Substitutions in a minibinder against an ArsR-type protein

The surface this binder covers is mostly helical, with leucine, phenylalanine and alanine side chains lying among a few polar and charged groups. It belongs to our target, an HTH arsR-type domain-containing protein.

Here is the target sequence: MIEEQPSEPVCSPDSCRPVMTPEKALDLAGMFKALADPVRLRIASIVACCPAGEICMGDIAAEFNVSGPTVSHHLRKLREAGLLVSERRATEVYYRLTPERLGAAFGELTLLGIAKGDGRS

Our first working design is this 89-residue minibinder: GRRELVRNMKRAGGLTPKMRREFEGGFAFADILLSKADSEERKEMIVDAIANLLLPLFRYFYPNASRRQAREFDRLARGILQELMRENQ

The predicted pose of the binder on its target:
Amino acid sequence: MIEEQPSEPVCSPDSCRPVMTPEKALDLAGMFKALADPVRLRIASIVACCPAGEICMGDIAAEFNVSGPTVSHHLRKLREAGLLVSERRATEVYYRLTPERLGAAFGELTLLGIAKGDGRS
Amino acid sequence: GRRELVRNMKRAGGLTPKMRREFEGGFAFADILLSKADSEERKEMIVDAIANLLLPLFRYFYPNASRRQAREFDRLARGILQELMRENQ
């Protein structure tokens, strides 16, 4: 087994670890694509700010001043990306942010060296 | 504890090294969005929205943090985001 390291790092396992699988890359890209939309970013912000930790669709629509079908469409995209979970209670559907999912996704950006300090230049 | 968290943030001139690692991805994401924003209004919306997303993440990482500590984190995070906004002019 040959174990040598170059004098200058070039995308080696030690400098680019871990290597992201295609499945993980697709999942991560989906999450950031869902957030990289002005309407969805604002909706996610409203859900995140709610003091109760959850909010129903009607209150989101009222706070954001958009139609119910528009809010429902965007909430579905955020939920499908794993950023929200939903629960039906009586006549309402309630939404909560998934901070564990968000934290994991942001952590992957740090590991890629994209995060501030190490990979920026 | 709680007093140590606030003291460590102030001593480091902001976020501690541990917290920087935990939130660096969020700041990097914000930086990307800010670099593509086409107005000051859009940039301010991005700062507010990202800061609001970082609070529940802070609570997830630090579930025993007080309301005061969460406000201090929010203030520090917004300061960093506003600096990023300025750098993307």

Every structure and outcome here comes from comparing computed models, and none is measured.

At the start, the binder's second helix sets Phe29 against target Phe32, Leu35 and Phe106. Its third helix runs from target Pro38 to Pro99 and Glu100, with binder Asn52 hydrogen bonding to target Ser45 along the way.

Would you say p.Gly26Ile/p.Leu33Ile pushes affinity up or down? Far down, the prediction says. In the binder's second helix, Gly26 grazes target Phe106 and Leu33 rests on target Ala36, but the variant cannot be placed reliably. Added bulk at 26 or altered branching at 33 may spoil the fit, and this trial cannot separate them.

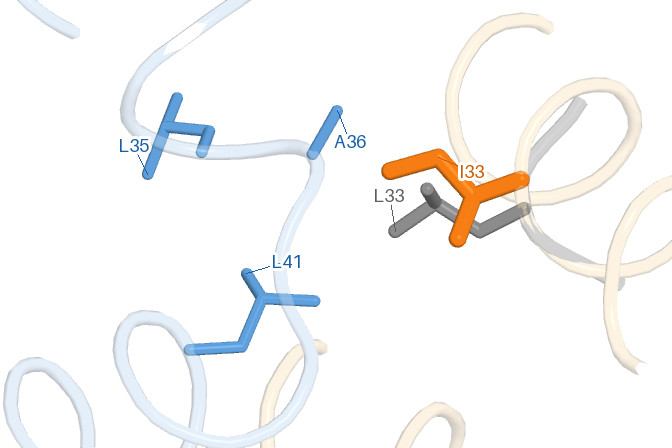
The p.Leu33Ile substitution is shown near target Leu35, Ala36 and Leu41, with the old side chain gray, the new one orange and target residues blue. Only one of the repeated predictions is pictured each time, with dashes for its possible hydrogen bonds; some don't hold up in repeat predictions, and the text doesn't count them.

Is p.Pro56Ala expected to increase affinity? Yes, an increase is expected, and Ala56 enters the working design. Proline in the binder's third helix packs against target Ala48 and Leu97, whereas alanine only brushes them and Pro99. Lighter contact does not explain a gain, but alanine restores a backbone hydrogen bond donor and may suit the helix better.

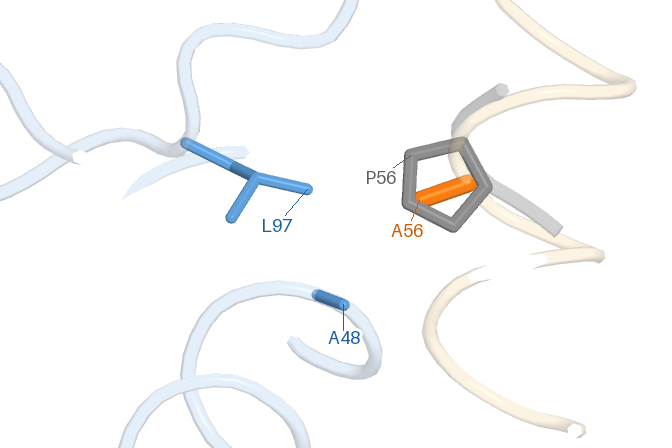
The p.Pro56Ala substitution appears beside target Ala48 and Leu97.

Is the binder improved by p.Glu24Gln/p.Tyr60Thr? It appears not; predicted binding worsens greatly. Binder residue 24, in the second helix, loses its charge and trades target Thr110 for Gly117. In the third helix, Thr60 still meets target Pro99 and Glu100, though it offers less surface than tyrosine. Either substitution could be responsible.

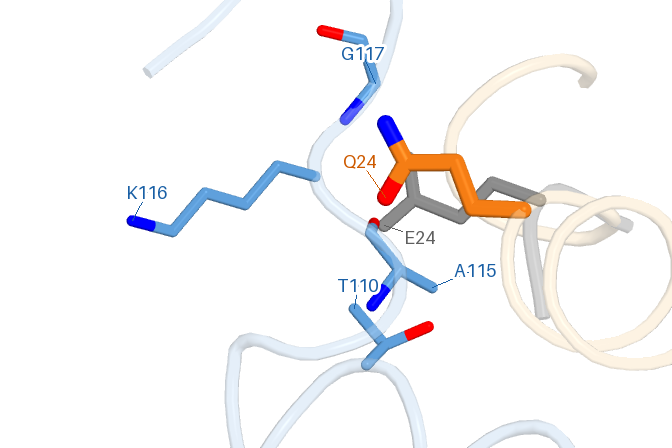
The p.Glu24Gln substitution is drawn with target Thr110, Ala115, Lys116 and Gly117.

What happens to affinity when p.Leu53Thr is introduced? Predicted affinity falls steeply. From the binder's third helix, Leu53 reaches a hydrophobic patch of target Ala44, Leu97 and Leu102. With threonine, no dependable bound arrangement emerges, plausibly because a short, polar side chain fills that patch poorly.

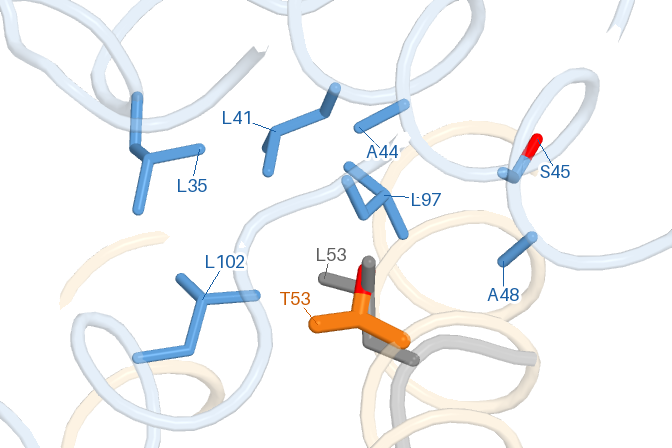
The p.Leu53Thr substitution sits among target Ala44, Leu97 and Leu102.

Does p.Leu53Met leave binding intact? No, it severely impairs modelled binding. Methionine only skims target Ala44 and Leu102, along with Leu35, Leu41 and Ala48, and leucine's contact with target Leu97 is gone. Both side chains are hydrophobic, so shape seems to matter as well.

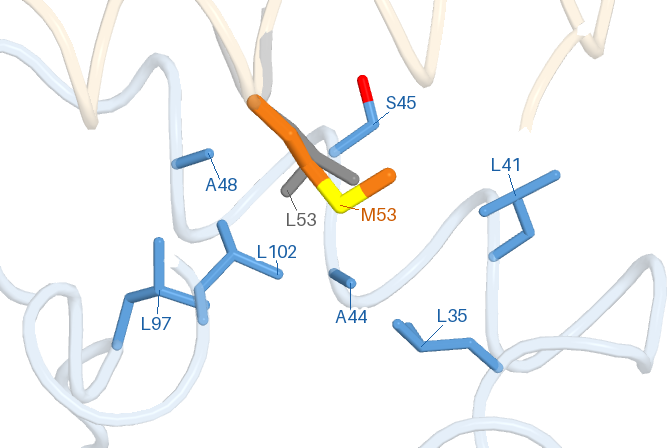
The p.Leu53Met substitution is shown with target Leu35, Ala44, Leu97 and Leu102.

I'd welcome your opinion on whether p.Ala49His/p.Ile50Met moves affinity up or down. Up, by prediction, and both third-helix substitutions are carried forward. Where Ala49 meets only target Leu41, His49 also reaches target Arg42 and Ser45, hydrogen bonding to the serine. Binder Met50 keeps isoleucine's faint contact with target Leu41 and adds another with Phe106, while binder Met45 leaves target Arg42. The histidine offers a tempting explanation, but the gain belongs to the pair.

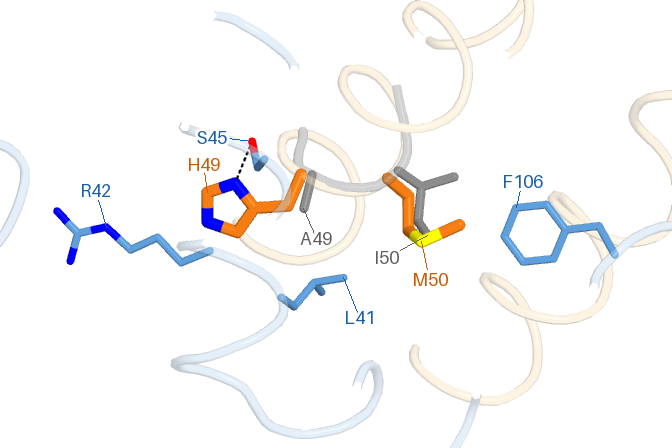
The p.Ala49His/p.Ile50Met pair appears with target Leu41, Arg42, Ser45 and Phe106.

Should we expect p.Tyr60Val to increase affinity? No; a large decrease is expected. Valine still contacts target Pro99 and Glu100, and binder Leu53 even gains contact with target Leu102, so the partners alone do not explain it. Aromatic rings often stack well on proline, and valine may be too small a replacement.

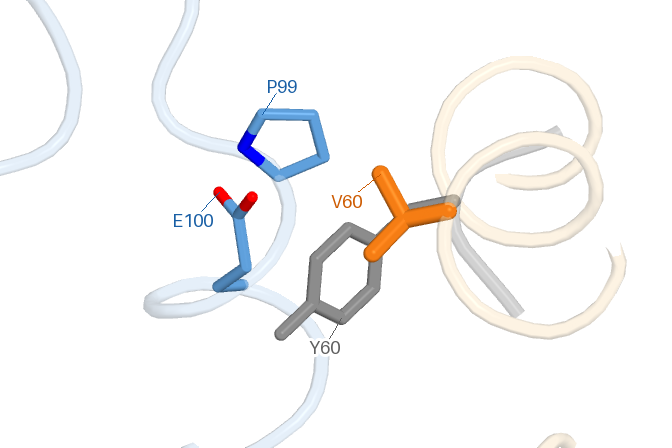
The p.Tyr60Val substitution faces target Pro99 and Glu100.

Does p.Gly25Val/p.Ala56Tyr improve the binder? It appears not; computed binding is far worse. In the second helix, Gly25 makes a backbone hydrogen bond to target Thr110, while Val25 instead leans on target Phe32. Binder Tyr56 presses on target Ala48, Leu97 and Pro99, which alanine hardly reaches. The binder shifts and its Leu53 loses target Leu97, suggesting that bulk at one or both positions displaces it.

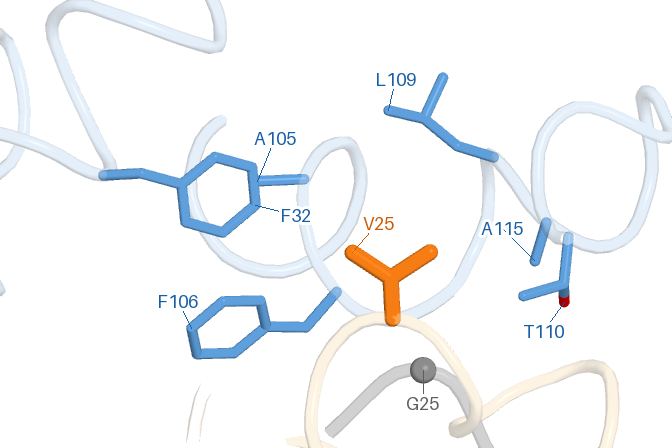
The p.Gly25Val substitution is drawn near target Phe32, Phe106 and Thr110.

What becomes of affinity with p.Gly25Asp? It is predicted to fall sharply. Glycine's backbone bond to target Thr110 gives way to a complex too uncertain to interpret. Such a close backbone approach may leave little room for a side chain, particularly a charged one.

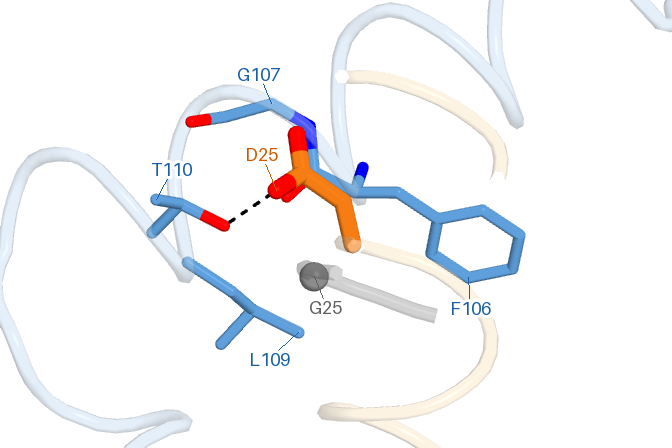
The p.Gly25Asp substitution lies beside target Phe106, Gly107, Leu109 and Thr110.

Does binding stay intact under p.Phe29Tyr/p.His49Asn? No, predicted binding suffers badly. Binder Tyr29 keeps the packing against target Phe32, Leu35 and Phe106 and adds hydrogen bonds to the target backbone at Phe32 and Ala36. Binder Asn49 retains histidine's partners, including the bond to target Ser45. These contacts do not explain the loss, though burying a hydroxyl or giving up the histidine ring could be costly.

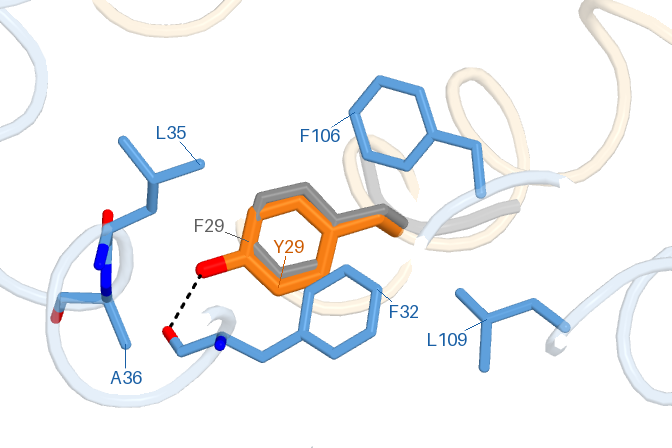
The p.Phe29Tyr substitution is shown among target Phe32, Leu35, Ala36 and Phe106.

Which way do you think p.Phe29Val/p.Tyr60Arg pushes affinity? A long way down, in the model. Binder Val29 keeps target Phe32 and Phe106 but loses Leu35, while binder Arg60 stays on target Pro99 and Glu100. Elsewhere, binder Arg21 gains target Thr110 and Leu111, and binder Leu57 loses target Phe106. Removing either aromatic ring might account for the drop.

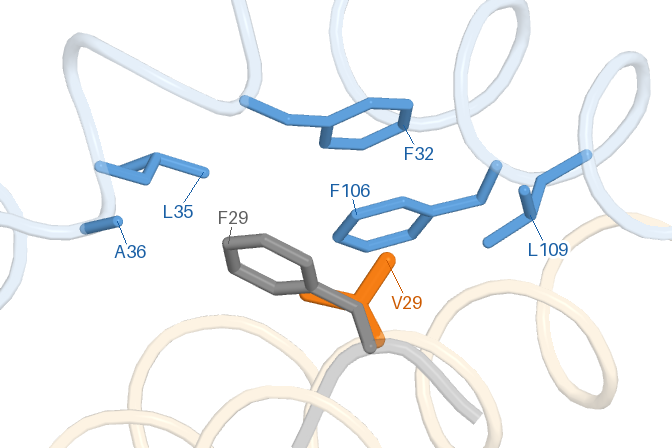
The p.Phe29Val substitution appears with target Phe32, Leu35 and Phe106.

Is p.His49Thr expected to raise affinity? No; a decrease is expected. Threonine still touches target Leu41 and Ser45, but loses Arg42 and hydrogen bonds to the Leu41 backbone in place of the serine. Other contacts rearrange, with binder Phe29 gaining target Leu28 and Met31 and binder Leu53 losing target Ala44. The shorter side chain perhaps spans this site less well.

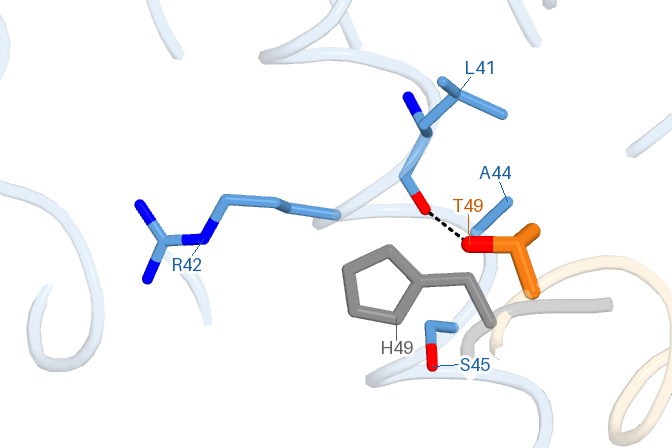
The p.His49Thr substitution is drawn beside target Leu41, Arg42, Ala44 and Ser45.

Is the binder improved by p.Met19Lys? It appears so; predicted binding strengthens, and Lys19 joins the working design. Neither residue at this second-helix position makes lasting contact with the target, so the effect is presumably indirect. Nearby, binder Arg21 gains a backbone hydrogen bond to target Thr110 and packs against Thr110 and Leu111, while binder Leu57 loses target Phe106. The same changes accompany p.Phe29Val/p.Tyr60Arg, so they cannot guarantee a gain.

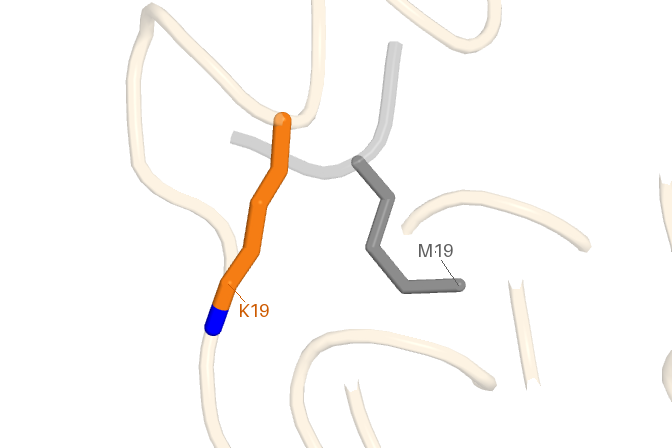
The p.Met19Lys substitution is shown with the old binder laid onto the new pose and no target residue close enough to draw.

What happens to affinity with p.Ile46Met/p.Leu57Pro? Computed affinity falls. In the binder's third helix, residue 46 just grazes target Leu41 before and after. Binder Leu57 lies against target Gly103, whereas proline only brushes target Pro99 and Leu102. New contacts from binder Leu54 to target Phe106 and a hydrogen bond from binder Tyr60 to target Glu100 do not compensate. Proline may distort the helix, though its effect is not isolated.

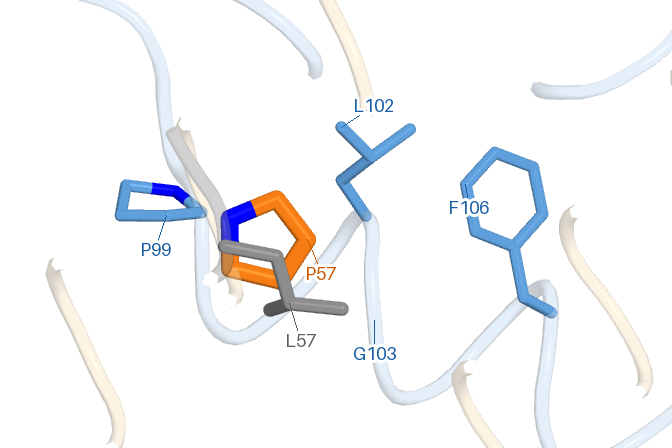
The p.Leu57Pro substitution sits near target Pro99, Leu102, Gly103 and Phe106.

Does p.His49Ile leave binding intact? No, it greatly weakens predicted binding. Isoleucine still meets target Leu41, Arg42 and Ser45, but its side chain cannot hydrogen bond. Binder Leu33 also loses target Ala36, and binder Leu53 loses target Leu35 and Leu97. Like threonine, isoleucine branches next to the backbone, which may disturb neighboring packing.

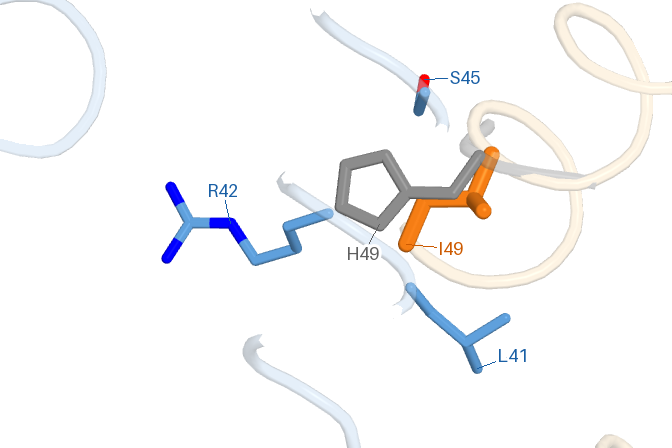
The p.His49Ile substitution faces target Leu41, Arg42 and Ser45.

In your view, does p.Gly26Trp/p.Leu53Asn send affinity up or down? Steeply down, by prediction, and the variant finds no convincing placement. In the working design, Gly26 lightly touches target Phe106, and Leu53 nestles among target Leu35, Ala44, Leu97 and Leu102. Tryptophan could crowd the first site, and asparagine could be too polar for the second.

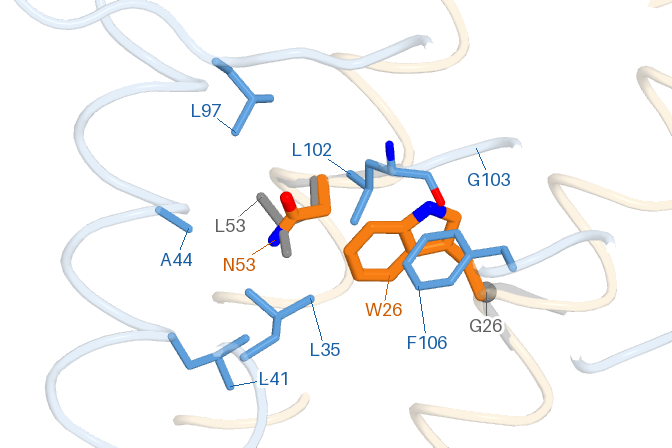
The p.Gly26Trp/p.Leu53Asn variant is laid onto the earlier design's pose, near target Leu35, Ala44, Leu97, Leu102 and Phe106.

Would you expect p.Leu53Glu to increase affinity? No; a large decrease is expected. Leucine's packing in that same hydrophobic patch gives way to an unreliable complex. Burying a carboxylate there would probably cost its hydration and offer little in return.

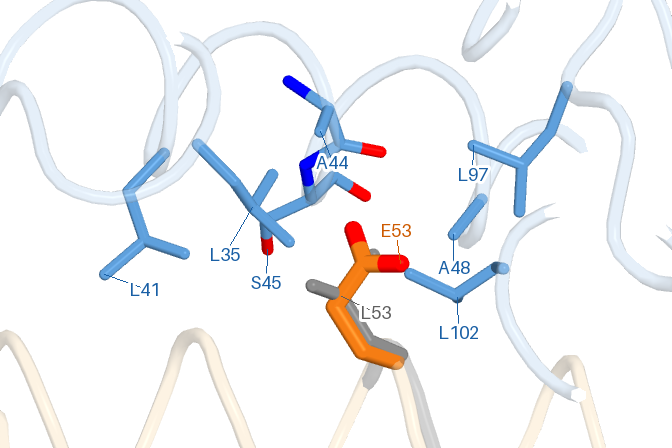
The p.Leu53Glu variant is laid onto the earlier design's pose, among target Leu35, Ala44, Leu97 and Leu102.

The best design of the series carries p.Met19Lys/p.Ala49His/p.Ile50Met/p.Pro56Ala. It has a confidently modelled interface and is predicted to bind far better than the start.

Here is its sequence: GRRELVRNMKRAGGLTPKKRREFEGGFAFADILLSKADSEERKEMIVDHMANLLLALFRYFYPNASRRQAREFDRLARGILQELMRENQ

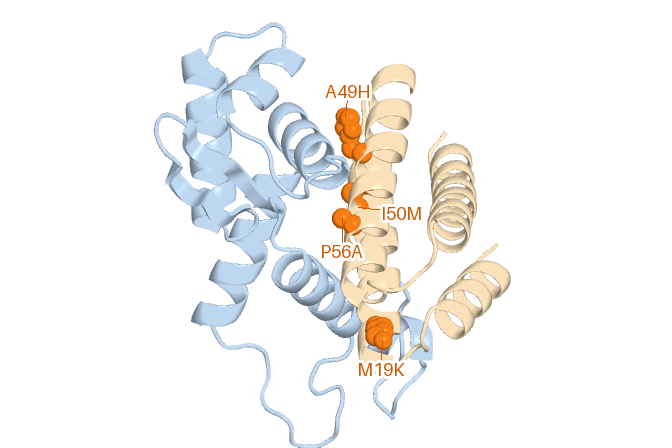
The whole final complex is shown with the target pale blue, the binder pale orange and the side chains that differ from the start as orange spheres.

What, then, does this target want from a binder? The predictions favor leucine at binder position 53, filling the patch of target Leu35, Ala44, Leu97 and Leu102. They favor binder His49, which joins Asn52 in hydrogen bonding to target Ser45, and binder Tyr60 against target Pro99 and Glu100. On the second helix they favor Gly25 beside target Thr110 and, judging only from paired substitutions, Gly26 near target Phe106 and Phe29 among target Phe32, Leu35 and Phe106. Binder Ala56 and Lys19 help with little or no direct contact, while Met50 is supported only together with His49.

The predictions argue against polar, charged or differently shaped side chains at binder position 53, threonine or isoleucine at 49, a small side chain at 60 and aspartate at 25. Less certainly, they discourage bulk at 25, 26 or 56 and proline at 57. Extra hydrogen bonds or contacts alone are no assurance of better predicted binding.